The target is Transmembrane protein 256 homolog, from Mesangiospermae.

Target sequence: MNPMIWHKVAAISGMAALGLGTYGAHGFQPKDATYKQVWNTASLYHLVHTAALVGAPVTKHPHIFGGLLTAGILLFSGTCYTVAYLEDRKYAGTAPIGGFAFIAAWASLLL

Starting binder sequence: DLEDLLSPASIVAILIVVLGVVSTIDAYNNPDDDNPVVDFFVDLYLDFHDLAMQGMGGEELREIRRKRKAKR

Folding the sequences together gives this model.
Amino acid sequence: MNPMIWHKVAAISGMAALGLGTYGAHGFQPKDATYKQVWNTASLYHLVHTAALVGAPVTKHPHIFGGLLTAGILLFSGTCYTVAYLEDRKYAGTAPIGGFAFIAAWASLLL
Amino acid sequence: DLEDLLSPASIVAILIVVLGVVSTIDAYNNPDDDNPVVDFFVDLYLDFHDLAMQGMGGEELREIRRKRKAKR
Repeated sequence: MNPMIWHKVAAISGMAALGLGTYGAHGFQPKDATYKQVWNTASLYHLVHTAALVGAPVTKHPHIFGGLLTAGILLFSGTCYTVAYLEDRKYAGTAPIGGFAFIAAWASLLL
Repeated sequence: DLEDLLSPASIVAILIVVLGVVSTIDAYNNPDDDNPVVDFFVDLYLDFHDLAMQGMGGEELREIRRKRKAKR
């Protein structure tokens, strides 16, 4: 698989992060203000790990790093966005699984 | 490409995710066990849960962890 795929994934993810961040700032009006903070955390981790994803092609293990970052974005930030939008913590338990994926991604750079 | 899946980095990465998930499940199923590996991953899970949910939720697992700490 071409390691430059992670540039394309990062590009798509980055545009999504900006759109979702803009929505969070201007359009997202939860009844419980705590969910705005949940959304903002999702946006922060989404954008930071998208920026890291740009570098995946130059790492020792581009598909491990890129794949785990992408999984972390989907599981951590995706769960947080969903929980915040619905104001329903039913699926909140999948966000920490995304955290494990992020840790594994960063750890892969050492090996 | 398949070489990356069999690399030490891939194995360690898979272990981190699997141990995190399995440890959390084990804590629910065996709340009275005292296993430092399980406890480490449960603490990490709760830290990520608190980060993600701003402290909302997670009361059952947090209570399990509190009881395990008290037994030490």

All structures and effects described here come from computer predictions, and none has been confirmed by experiment.

What does V17Q do in the binder's second helix? It is predicted to be harmful, so the starting design remains the parent. Valine only grazes the target's F100, A101 and A104, while glutamine packs against F100 and A101 and hydrogen-bonds to the backbone of A101. The added contacts do not explain the loss, though a polar amide may be a poor match for such a nonpolar patch.

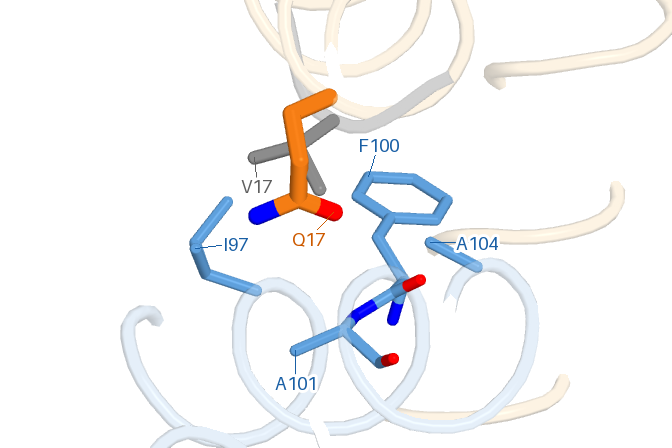
V17Q beside target I97, F100, A101 and A104, with the old side chain in gray, the new one in orange and target residues in blue. Each close-up shows one of several predicted models, with close polar atoms joined by dashes; only those that persist from model to model count as bonds in the text.

How does the binder fare with V12I+M56L? Predicted binding is reduced. In the parent, V12 in the second helix rests on target L111, and the loop residue M56 lies against target T34, Y35 and R89. Both substitutions keep a hydrophobic side chain but alter its shape. The variant cannot be placed reliably on the target, and neither change can be blamed alone.

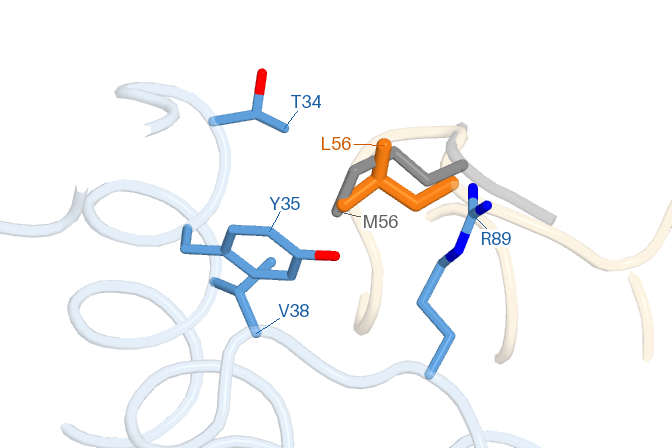
M56L with target T34, Y35, V38 and R89.

What about F41L, in the binder's third helix? This variant comes out behind in the prediction. The phenylalanine makes only light contact with target F100, and with leucine the binding arrangement becomes uncertain. The aromatic ring may matter more than that contact suggests, perhaps by supporting neighboring binder side chains.

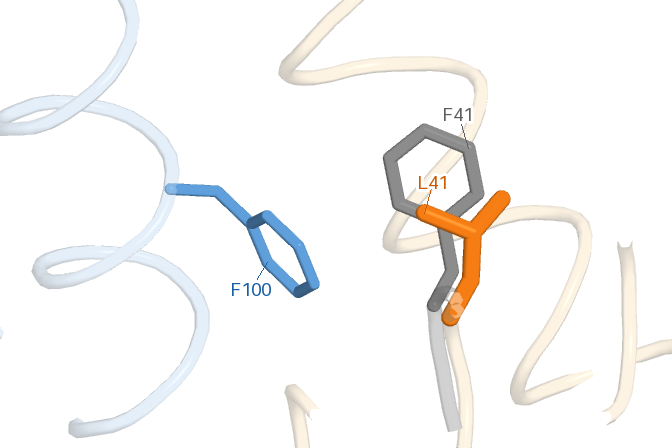
F41L with target F100.

What follows from A52N, further along that helix? It is predicted to destabilize the complex greatly, and no dependable model of the bound state emerges. The parent's alanine sits against target F76. Asparagine is larger and needs hydrogen-bond partners, so it probably fits badly where a methyl group meets an aromatic ring.

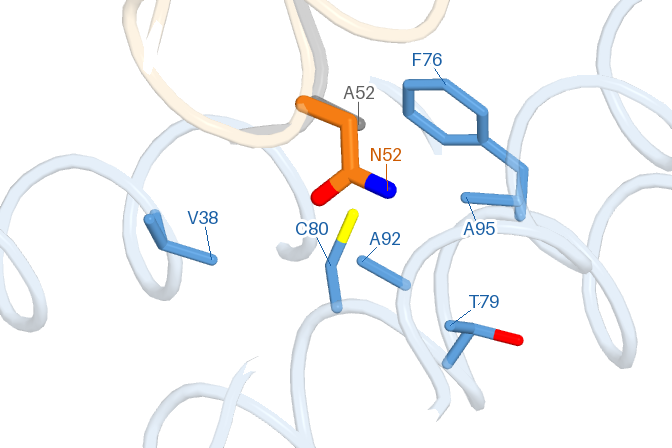
A52N with target V38, F76, T79, C80, A92 and A95.

How does V21I+F48I compare with the parent? The pair is predicted to be helpful, and this variant becomes the parent. In the binder's second helix, I21 keeps the valine's contact with target I97. In the third, F48 lay against target P96, G99 and I103; isoleucine keeps the first two, gives up I103 and adds F76 and F100. A branched aliphatic side chain may fit between those rings better than another ring does, but the gain belongs to the two substitutions together.

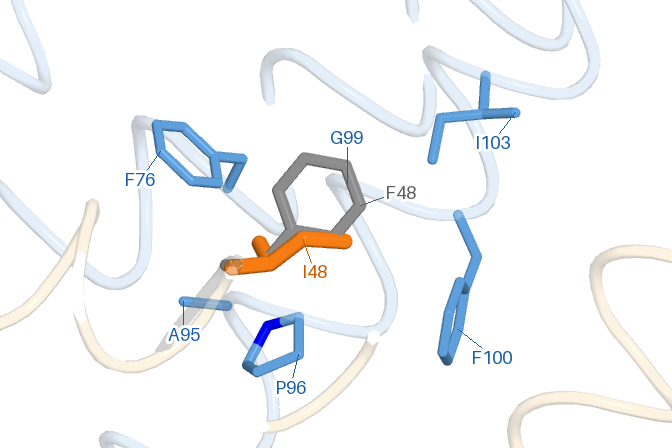
F48I with target F76, A95, P96, G99, F100 and I103.

What happens with Y45Q+I48V? Predicted binding is sharply reduced, and the variant's position on the target is unclear. Binder Y45 hydrogen-bonds to the backbone of target G93 and packs against G93, P96 and F100, while binder I48 touches target F76, P96, G99 and F100. Removing the ring and shortening its neighbor probably strips packing from one shared patch, though their separate effects are unknown.

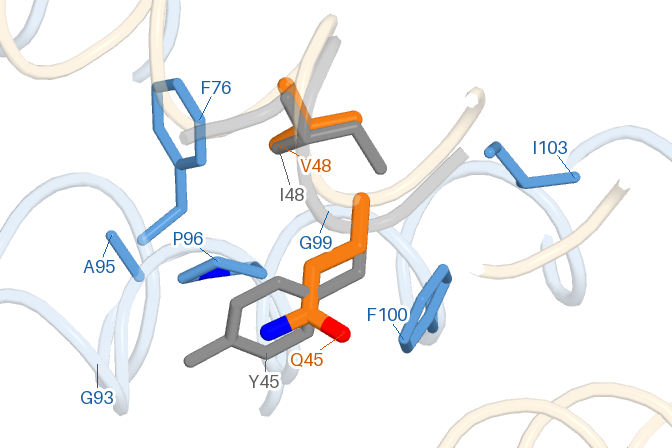
I48V and Y45Q with target F76, G93, A95, P96, G99, F100 and I103.

What is the effect of I16L, in the binder's second helix? It is predicted to be damaging. Isoleucine packs against target I103 and A104, whereas leucine merely brushes A104. The two side chains are the same size, so the position of the branch seems to decide how well they meet this surface.

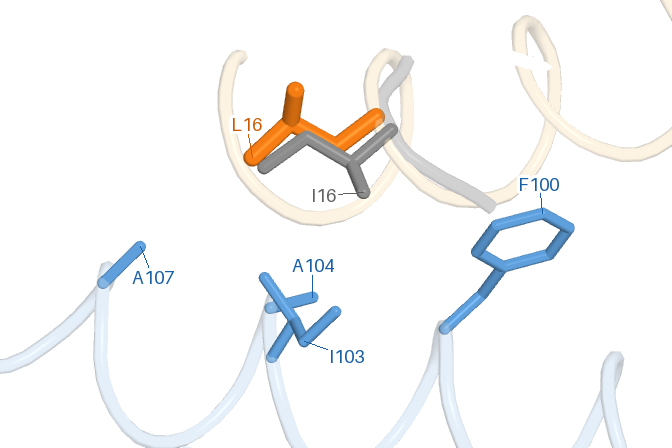
I16L with target F100, I103, A104 and A107.

Where does V17A leave the binder? It comes out far behind in the prediction, without a trustworthy bound structure. Valine's light contacts with target F100, A101 and A104 give little warning of so large an effect. Its two methyl groups may fill space that alanine leaves empty.

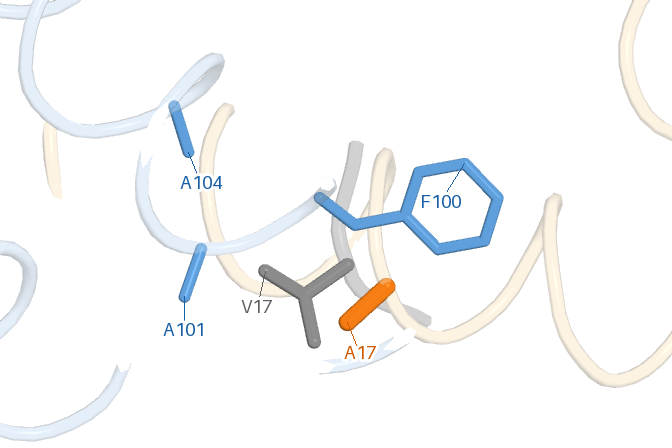
V17A with target F100, A101 and A104.

And V17L, at the same binder position? This substitution is predicted to be harmful. Leucine presses on target F100 but loses valine's faint contacts with A101 and A104. Since glutamine, alanine and leucine all trail valine, the site appears to prefer its particular size and compact branching.

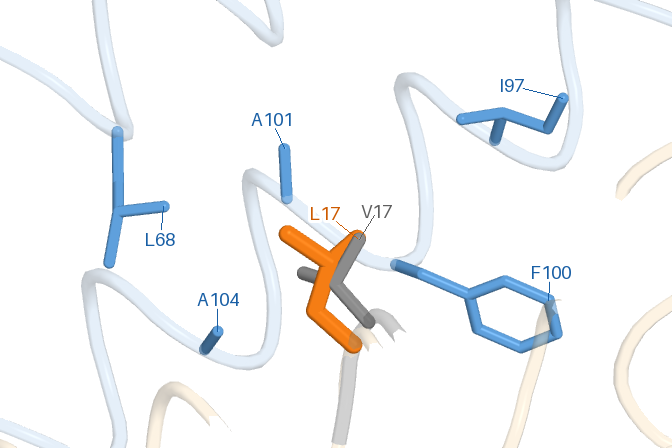
V17L with target L68, I97, F100, A101 and A104.

What does A9N bring to the early part of the binder's second helix? It is predicted to destabilize the complex. Alanine nestles against target H61, S108 and L111. Asparagine keeps H61 and L111 and hydrogen-bonds to the L111 backbone, but loses S108. The new bond may not repay the loss of a small side chain's close fit.

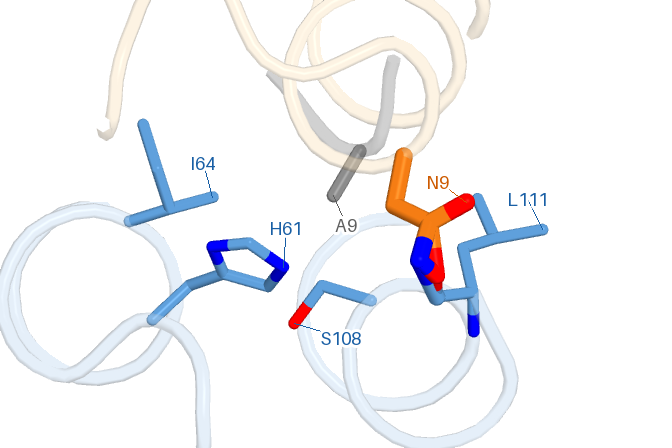
A9N with target H61, I64, S108 and L111.

How does the binder respond to Y45I? The change is predicted to be severely damaging, and the complex can no longer be modelled with confidence. Isoleucine is hydrophobic, but it has neither a hydroxyl to bond to the backbone of target G93 nor a flat ring to lay against P96 and F100. The earlier variant with glutamine here also fell far behind, consistent with a need for tyrosine's ring and reach.

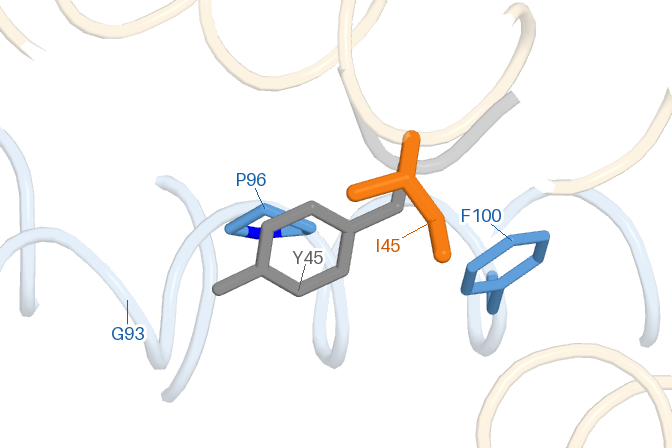
Y45I with target G93, P96 and F100.

What comes of M53K, at the end of the binder's third helix? Predicted binding is greatly reduced, with no reliable placement on the target. Methionine packs against target C80, V83 and A92, a largely nonpolar group. Lysine is similarly long and flexible, but its charge would probably be costly to bury there.

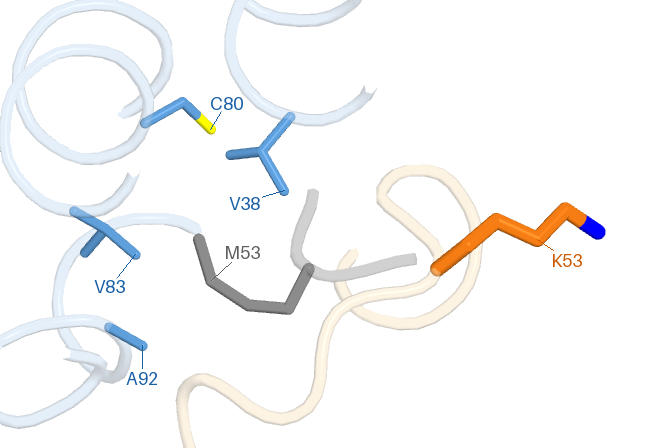
M53K, with the variant laid onto the parent's pose, beside target V38, C80, V83 and A92.

How does S7D+A52M turn out? It is predicted to destabilize the complex strongly, leaving the bound arrangement in doubt. Binder S7, in a loop, only skims target H61 and I64, and binder A52 packs against target F76. As asparagine also did badly at position 52, there may be little room for anything beyond alanine, but the new charge at position 7 could contribute too.

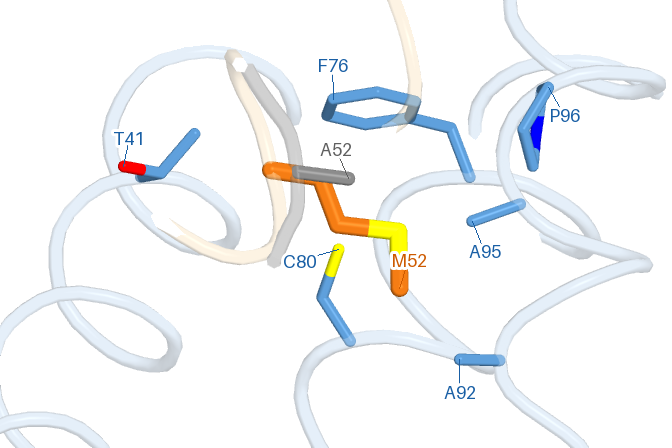
A52M with target T41, F76, C80, A92, A95 and P96.

What does L44I do in the binder's third helix? It is predicted to be advantageous and is carried forward in the new parent. Leucine touched target F100 and I103, while isoleucine touches only F100. Nearby, binder F41 now packs against F100 as binder I48 loses that contact. The benefit may come from this rearrangement around the target's ring, though the contacts alone do not settle it.

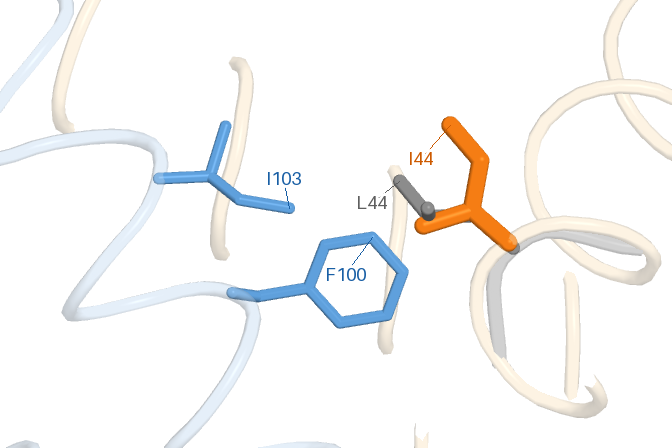
L44I with target F100 and I103.

What about Q54P, in the loop after that helix? The variant comes out behind in the prediction. Glutamine packs against target Q37 and V38 and hydrogen-bonds to target T41, whereas proline only grazes Q37. Binder M53 and M56 gain contact with target V38, but binder L51 loses target T41 and F76, and M53 loses target C80. Proline cannot make the side-chain bond, and its rigid backbone probably shifts the neighboring residues.

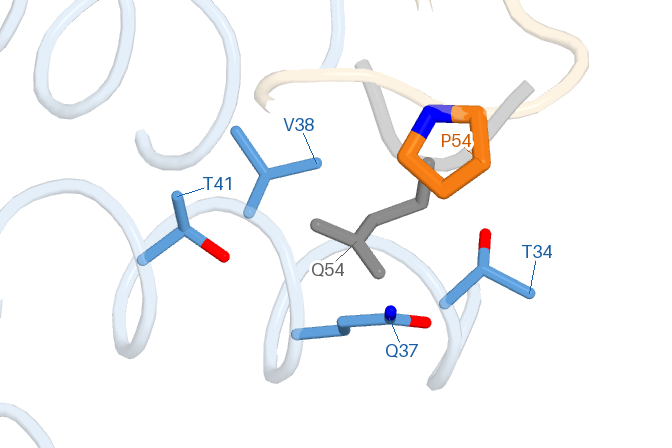
Q54P with target T34, Q37, V38 and T41.

How does D4L+M56Q affect the complex? Predicted binding is reduced. In the binder's first helix, position 4 trades a hydrogen bond to target H61 for packing on target I64. Binder Q56 touches and hydrogen-bonds to target R89 but lacks methionine's contacts with T34 and Y35. The backbone of binder M53 also bonds to R89, while binder Q54 loses target V38. The new interactions apparently fail to make up for those lost, and either substitution could be responsible.

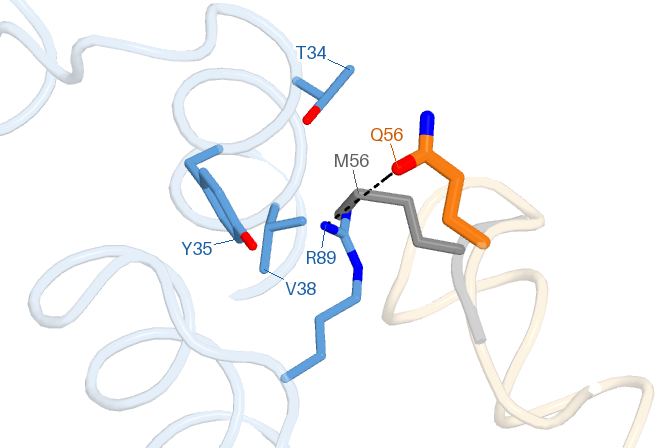
M56Q with target T34, Y35, V38 and R89.

What is the result of S10G, in the binder's second helix? Predicted binding is greatly improved, and the substitution is kept. Serine and glycine both make only marginal contact with target I64, although binder I16 gains packing against target I103. Removing the side chain may let the helix settle closer, as glycine often does where membrane helices meet, but the contacts explain little of so large a gain.

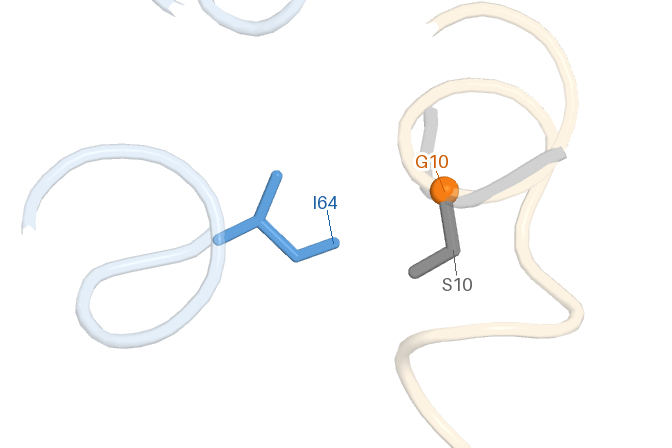
S10G with target I64.

The best design overall carries S10G+V21I+L44I+F48I. It comes out far ahead of the starting design in the prediction, and its interface is modelled with confidence.

Final binder sequence: DLEDLLSPAGIVAILIVVLGIVSTIDAYNNPDDDNPVVDFFVDIYLDIHDLAMQGMGGEELREIRRKRKAKR

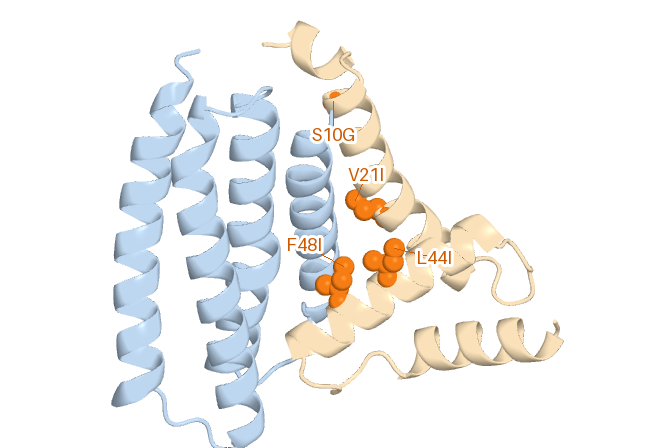
The whole final complex, with the target in pale blue, the binder in pale orange and the side chains that differ from the start as orange spheres.

What does this target want from a binder? The predictions favor a mostly hydrophobic face with closely matched shapes. In the binder's third helix, F41, I44, Y45, I48 and H49 cover the target surface around P96 and F100, with the tyrosine also bonding to the backbone of target G93. Binder L51 and the small A52 meet target F76, and the uncharged M53 lies against target C80, V83 and A92. In the following loop, binder Q54 hydrogen-bonds to target T41, and M56 spans target T34, Y35 and R89.

In the binder's second helix, the predictions favor very small residues at 9 and 10, isoleucine at 16 and valine at 17, with V12 and I21 resting on target L111 and I97. Binder D4, in the first helix, adds a hydrogen bond to target H61. The support for I21 and I48, and for keeping D4, V12 and M56, comes only from paired substitutions.

The predictions disfavor polar or charged replacements at binder positions 9, 17, 52 and 53, even where they add a hydrogen bond, as well as proline at 54 and loss of the rings at 41 and 45. Leucine and isoleucine should not be treated as interchangeable, since isoleucine is favored at both 16 and 44.